# A minibinder at a helix and strand edge of an OsmC family peroxiredoxin

The starting design is a 74-residue minibinder that sets its first helix and first strand against a bacterial OsmC family peroxiredoxin. All structures and outcomes described here come from prediction; none has been measured.

Target sequence: MATAKVVYQGQLRTQATHLASGNEITTDAPVDNHGKGQAFSPTDLVTSALGSCLMTIMGIKAESLGVDLTGMHAEVTKIMATSPRRIAEIHVSMHMPSTIDATHRQQLEAVALACPVSQSLHPETKQHIQFHYDT

Starting binder: SARRIIEAAVRILIAQQPDAKILNLSLGELTAKVYGDGRVEVRDLDEAEAREFERELRPFVRREMARERRRRAQ

Co-folded model of the target and the binder:
């Protein structure tokens, strides 16, 4: 079974359906590449997937550690390159609960850096990942 | 520290993916690339710090790869 069905909707928009769950994602081209910027672009999805993967891997570890990640959130920033047009950098600012002790902070960060999305990106794509214990 | 977190991540990745051709790790401005043959490349805003960590990380990587090869042979 395929992971998803992706359909071109016209006007540089697509809709992806996750076949196992029925969940849907809509994309639009970014304004700087002929789109209207009214949804995530494909490269915005790649950028957001890094943030989500870091969180998911930490969530799995946190369950093992008995750590509550309530309030965890992140800002992700895409920086595009030219020649060729590609993602040059992804910056992630991860905001973590301030109540997490130092030993658990190290364990969570280490597993996050090993997340499969991070390892699947092109080696030349710079990943700038920072953790702030401020929530 | 950032160096200790990267070392811990390297250990995790070597255990999970012992045949990977390249591992890429980033924390803040510190980045490390670990190649399947044991070479490492480190970059940081401070080049002296990057070279120092590179000298530390290279033997660490080699030890971890050797330990994983022995573990798989058992």
């Amino acid at each position: 079974m395929a992971t998803a069905k992706v359909v071109y909707q016209g006007q540089l928009r697509t809709q992806a359906t996750h076949l196992a769950s029925g969940n849907e994602i809509t994309t639009d081209a970014p304004v700087d590449n002929h789109g209207k910027g009214q949804a995530f672009s494909p490269t915005d999805l790649v950028t957001s997937a890094l943030g989500s993967c870091l969180m998911t891997i930490m969530g799995i570890k946190a369950e093992s550690l008995g750590v509550d990640l309530t309030g965890m959130h992140a800002e992700v920033t895409k920086i595009m390159a030219t020649s060729p047009r590609r993602i040059a950098e992804i910056h992630v600012s991860m905001h973590m609960p301030s109540t997490i002790d130092a030993t658990h902070r190290q364990q969570l960060e280490a597993v996050a850096l090993a997340c499969p999305v991070s390892q699947s990106l092109h080696p030349e794509t710079k990943q700038h990942i920072q953790f702030h214990y401020d929530t | 520290s950032a160096r200790r977190i990267i070392e811990a991540a390297v250990r995790i990745l070597i255990a999970q993916q012992p045949d990977a051709k390249i591992l890429n790790l980033s924390l803040g401005e510190l980045t490390a690339k670990v190649y399947g043959d044991g070479r490492v490349e480190v970059r940081d805003l401070d080049e002296a710090e990057a070279r120092e960590f590179e000298r530390e990380l290279r033997p660490f990587v080699r030890r971890e790869m050797a330990r994983e090869r022995r573990r798989r042979a058992q």

On the binder's helix, Ile5, Ala9, Ile12 and Leu13 cover a helical stretch of the target from Glu109 to Gln119. The binder's strand runs from Ile22, beside target Pro123, to Leu27, which nestles against target Leu113 and Phe131. In the following loop, binder Gly28 makes a backbone hydrogen bond with target Ile129, and binder Glu29 reaches target Lys126 and His128.

Each candidate is made by mutating the best design so far.

## The helix face and the loop

The first candidate, I12R, ranks far worse. Binder Ile12 rests on target Ala110, Val111 and Ala114, and with arginine there the binder cannot be placed reliably. This nonpolar patch probably offers nothing to compensate for burying a charge.

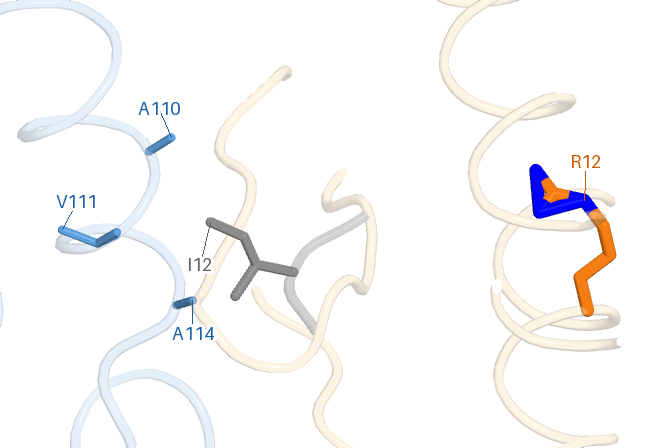
I12R overlaid on the earlier pose, with the old side chain in gray, the new one in orange and target Ala110, Val111 and Ala114 in blue. Dashes in these pictures mark polar contacts in a single prediction; only those that persist from model to model count as bonds in the text.

E29D/T31I is a poorer predicted binder. Binder Glu29 has a salt bridge to target Lys126 and a hydrogen bond to His128, while binder Thr31 has no consistent partner. The candidate yields no dependable pose, so the shorter acid, the lost hydroxyl or both could be responsible.

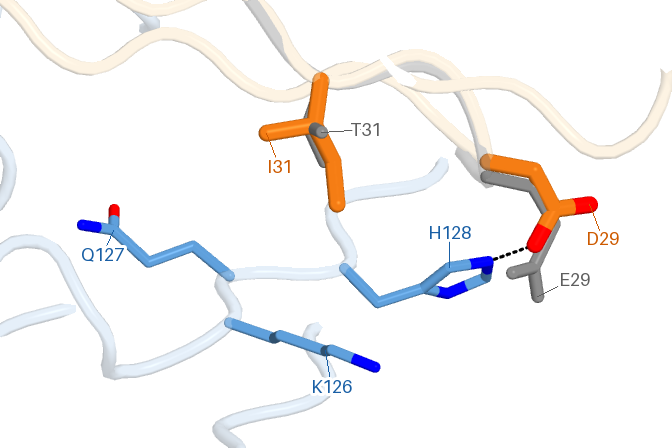
E29D/T31I beside target Lys126, Gln127 and His128.

With A9Y/Q16Y, the modelled interaction gets much weaker. Binder Ala9 sits against target Ala110, and binder Gln16 only grazes target Ala114. With two tyrosines, the placement becomes uncertain. A ring at position 9 may wedge the helices apart, though neither mutation is tested alone.

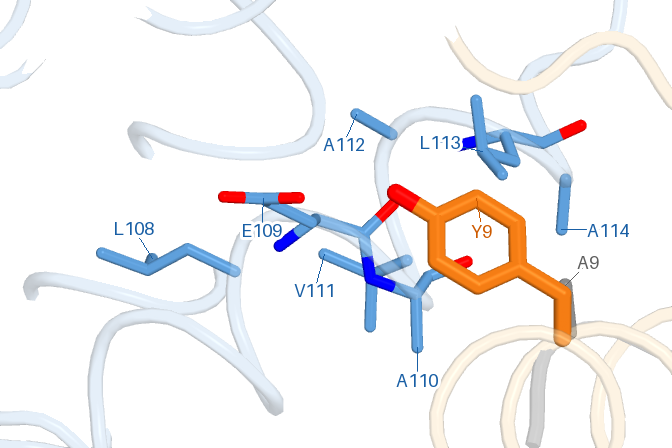
A9Y overlaid on the earlier pose, facing target residues Leu108 to Ala114.

## The strands and the target's strand edge

S26T ranks worse. Binder Ser26 hydrogen-bonds to the backbone of target Gln127. Threonine keeps the hydroxyl, yet no reliable complex emerges, which suggests that its extra methyl group lacks room.

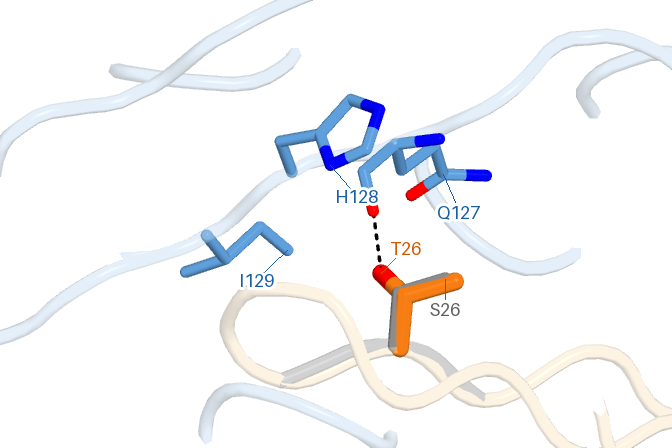
S26T alongside target Gln127, His128 and Ile129.

S26G ranks better and becomes the best design so far. Glycine gives up serine's hydrogen bond and just brushes target Leu113, Gln127 and Ile129, while binder Thr31 gains contact with target Lys126. Together with the threonine result, this suggests that a close approach matters more here than a hydroxyl does.

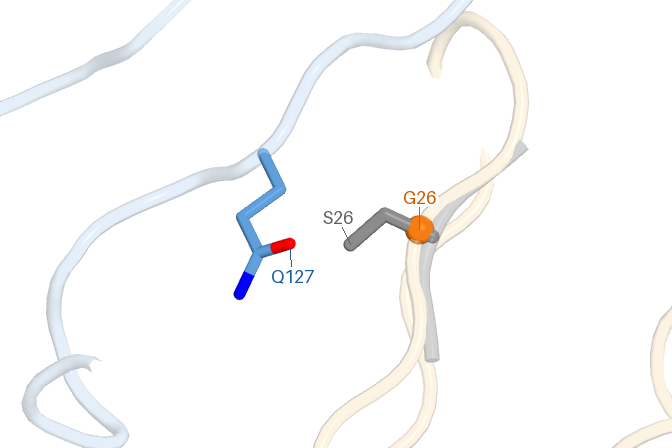
S26G next to target Gln127.

L25Y makes a much poorer predicted binder. Binder Leu25 only skims target Leu113, but the tyrosine version finds no convincing pose. A light contact need not mean spare room, and the long, polar-tipped ring may simply not fit.

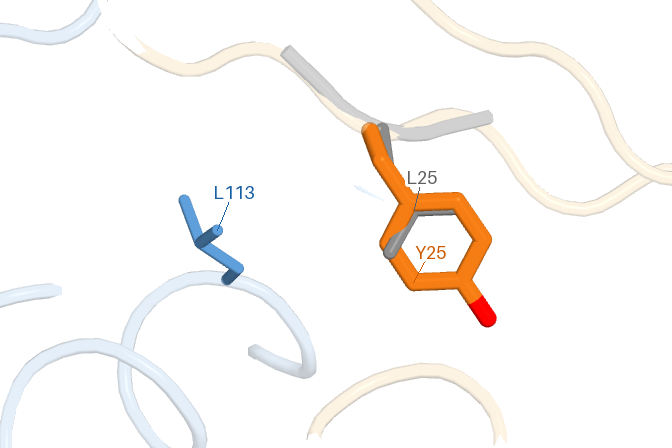
L25Y near target Leu113.

Q16W/G28Y ranks far worse. Binder Trp16 reaches target Ile57 and Ala114, improving on glutamine's faint contact. Binder Tyr28 keeps the backbone bond to target Ile129, adds one to His128 and leans on Gln130. Binder Ile12, however, loses target Val111. These contacts hardly explain so large a drop. One possibility is strain in the loop, since glycine allows backbone angles that tyrosine resists.

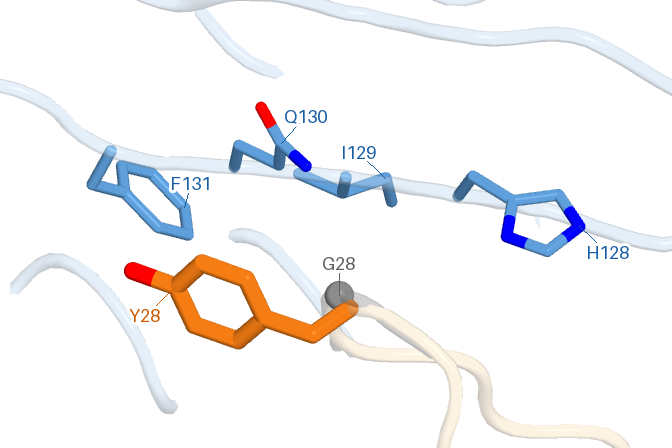
G28Y against target His128, Ile129, Gln130 and Phe131.

The modelled interaction weakens with R43H. Binder Arg43 lies at the edge of contact with target Glu124, and histidine has no lasting partner. Binder Asp44 gains a salt bridge to target Lys126, but binder Glu29 loses its bonds to that lysine and to target His128, and binder Thr31 parts from the lysine too. The cost seems to come from rearranging this polar network.

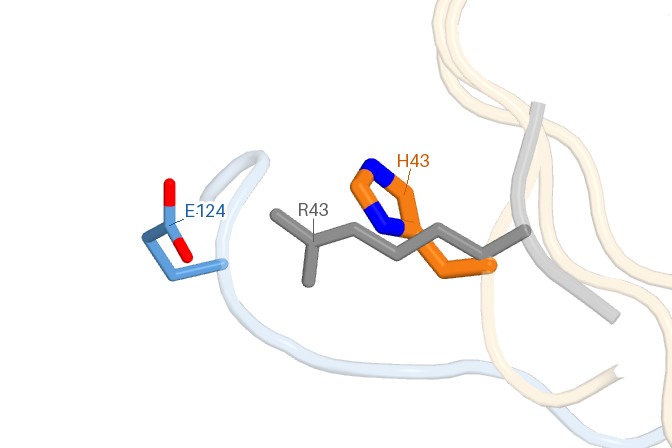
R43H near target Glu124.

L23Y/E29D is a better predicted binder, and both mutations are carried forward. Binder Tyr23, like the leucine before it, scarcely meets target Gln119. Binder Asp29 keeps the hydrogen bond to target His128 but drops the salt bridge to Lys126, so the contacts leave the gain unexplained. E29D has now appeared in one poorer and one better candidate, with different partners and backgrounds, and its own contribution is unknown.

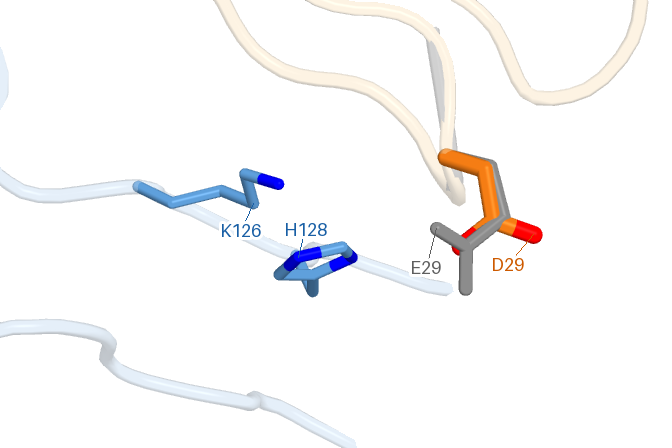
E29D with target Lys126 and His128.

## The nonpolar patch and its polar rim

I5V/A8T ranks about the same and is not kept. Binder Ile5 now touches target Gln106 and Glu109, and valine adds target Ala110 and Leu113. Binder Thr8 sits more firmly on target Ala110 than alanine does and hydrogen-bonds to Gln106, which binder Arg4 also reaches. Extra contacts evidently do not guarantee a better ranking.

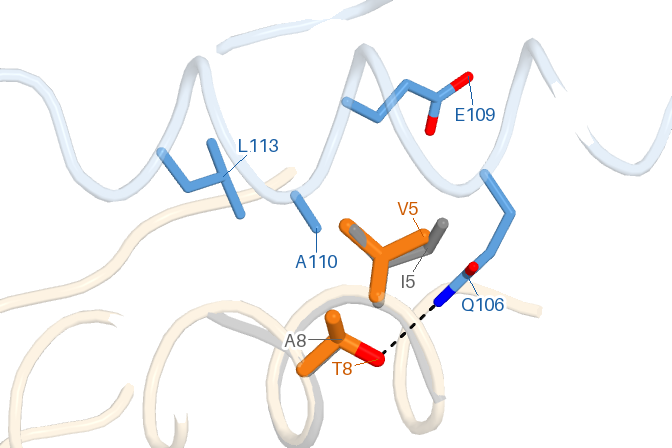
I5V/A8T facing target Gln106, Glu109, Ala110 and Leu113.

I12M gives a weaker modelled interaction. Methionine keeps isoleucine's contacts with target Ala110 and Val111 but loses Ala114, although binder Ile5 picks up target Ala110. Considering the arginine result too, this site appears to prefer a compact, branched hydrophobic group to a long, flexible one.

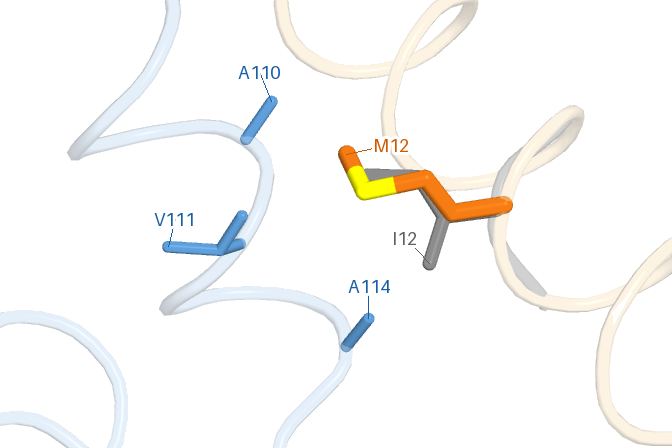
I12M over target Ala110, Val111 and Ala114.

The next candidate, D29T, ranks worse. The hydrogen bond from binder Asp29 to target His128 fades to a glancing contact, and binder Asn24 loses its bond to the backbone of target Pro123. A new contact between binder Ala9 and target Leu113 does not make up the difference. A carboxylate is probably the better partner for this histidine.

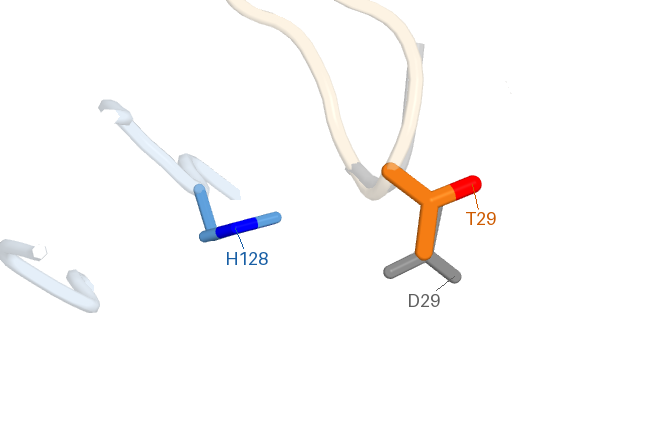
D29T beside target His128.

L27S is a far poorer predicted binder. Binder Leu27 bridges target Leu113 and Phe131, where helix meets strand, and with serine the binder has no trustworthy placement. A small polar group likely leaves this greasy junction unfilled.

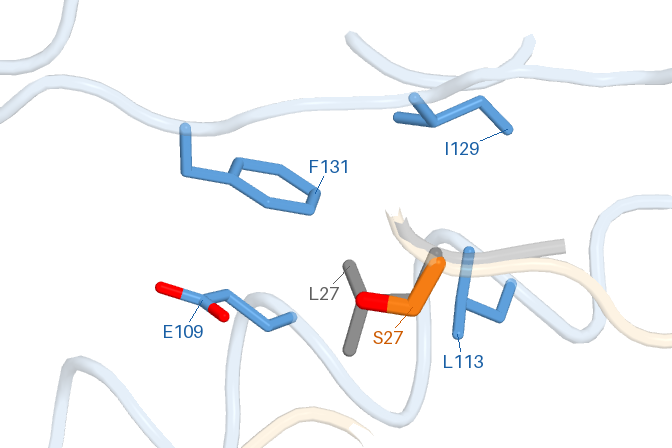
L27S among target Glu109, Leu113, Ile129 and Phe131.

With A8D/A20R/L25I, the modelled interaction gets stronger, and all three mutations are kept. Binder Asp8 hydrogen-bonds to target Gln106, whereas alanine merely grazed Ala110. Binder Arg20 reaches the backbone of target Gln119 from a previously idle position, and binder Ile25 turns a marginal contact with target Leu113 into a close fit. Elsewhere, binder Arg4 meets target Gln106, binder Asp29 and Thr31 hydrogen-bond to target Lys126, and binder Lys33 loses a salt bridge to target Glu124. Any of the three mutations could contribute, and none can be singled out.

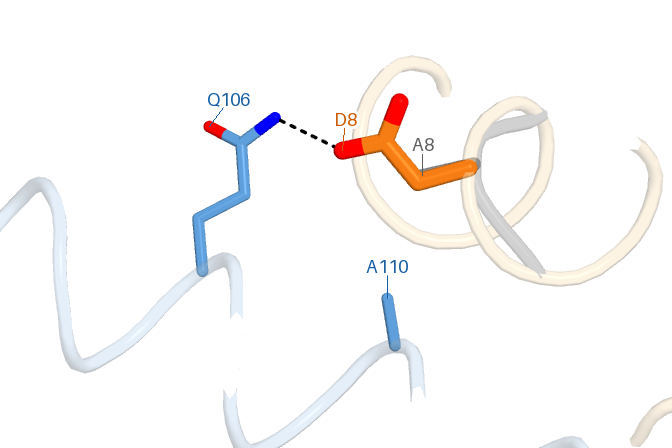
A8D near target Gln106 and Ala110.

## The two ends of the interface

I5V/R20W/I22L leaves the ranking essentially unchanged and is set aside. Binder Val5 keeps target Gln106 and Glu109 but not Ala110. Binder Trp20 still lies against target Gln119, without arginine's hydrogen bond. Binder Leu22 takes isoleucine's place on target Pro123, against which binder Asn24 no longer fits closely. The mutations may each be neutral, or their effects may cancel.

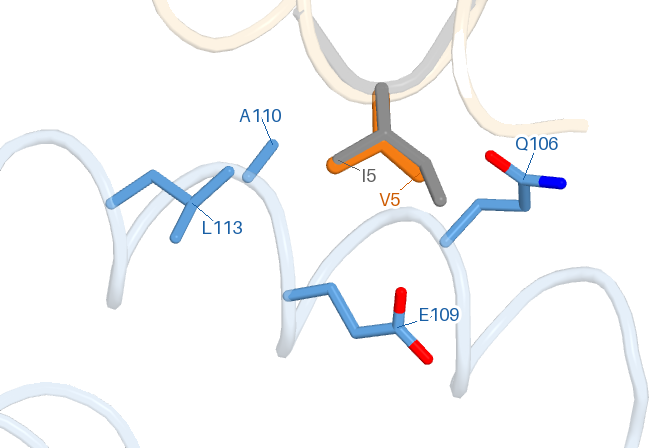
I5V facing target Gln106, Glu109, Ala110 and Leu113.

On its own, I22L ranks better and is carried forward. Both isomers rest on target Pro123, and binder Asn24 again loses its close fit there, so the contacts give no clear reason. Leucine's shape may suit the proline ring better. The result suggests that I5V and R20W together offset this gain in the previous candidate.

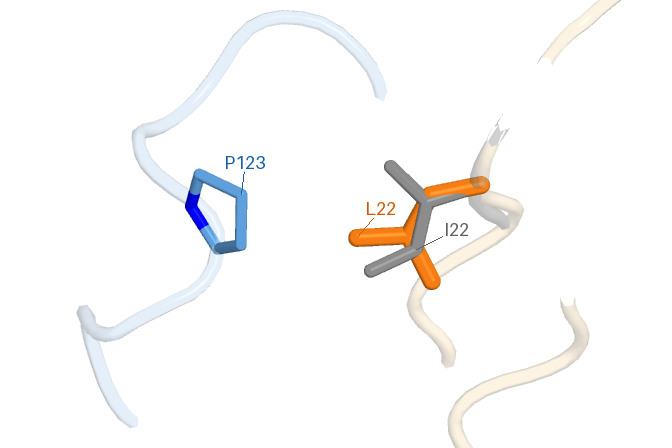
I22L against target Pro123.

I5T/L27F is a comparable predicted binder, so the best design so far stands. Binder Thr5 retains target Glu109 but loses Gln106. Binder Phe27 keeps leucine's contacts with target Leu113 and Phe131 and adds Glu109. In contrast to serine, a large hydrophobic residue seems acceptable here, at least alongside I5T.

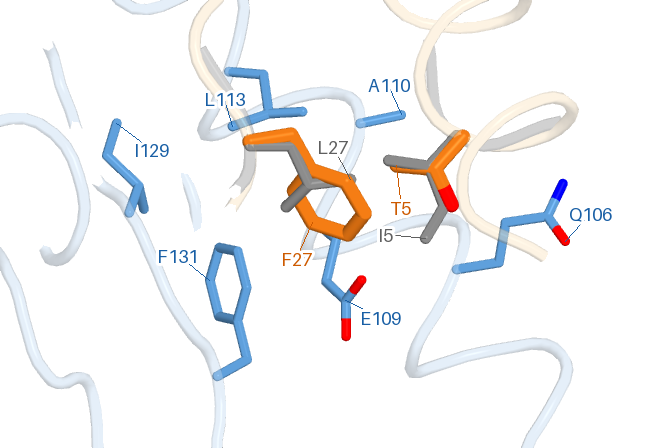
I5T/L27F with target Gln106, Glu109, Leu113 and Phe131.

## The whole interface

The best design overall carries A8D/A20R/I22L/L23Y/L25I/S26G/E29D. It ranks far better than the start, and its interface is predicted with confidence.

Final binder: SARRIIEDAVRILIAQQPDRKLYNIGLGDLTAKVYGDGRVEVRDLDEAEAREFERELRPFVRREMARERRRRAQ

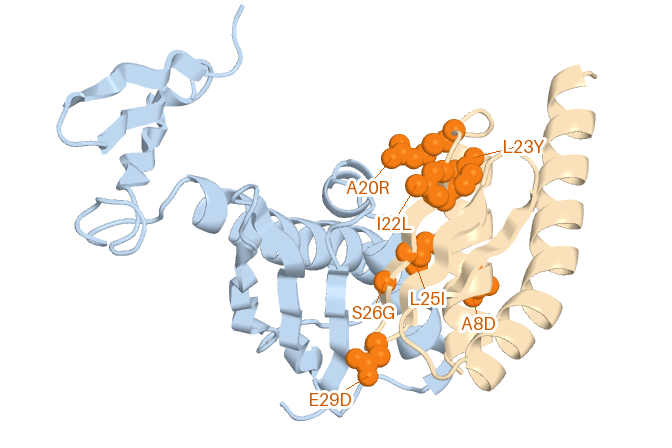
The final complex, with the target in pale blue, the binder in pale orange and the side chains that differ from the start as orange spheres.

The predictions favor a closely fitted nonpolar center. On the binder's helix, small Ala9, branched Ile12 and Leu13 cover target Ala110, Val111 and Ala114. On its strand, Ile25 meets target Leu113, a sizeable hydrophobic residue at 27 spans target Leu113 and Phe131, and leucine at 22 suits target Pro123. Along the target's strand edge, binder position 26 does best as glycine, and binder Gly28 pairs with the backbone of target Ile129.

Around this center, the favored binder supplies polar partners: Asp8 for target Gln106, Arg20 and Asn24 for target Gln119, an acid at 29 for target His128, Thr31 and Asp44 for target Lys126, and Arg43 for target Glu124. Single mutations support the choices at 29 and 43, while the others rest on contacts or combined changes. Binder position 5 appears more forgiving.

The predictions argue against a charge or a long flexible chain at binder position 12, tyrosine at 25, added bulk at 26, a small polar residue at 27, threonine at 29 and histidine at 43. Large aromatic residues at 9, 16 and 28 also look risky, although they appear only in paired mutations.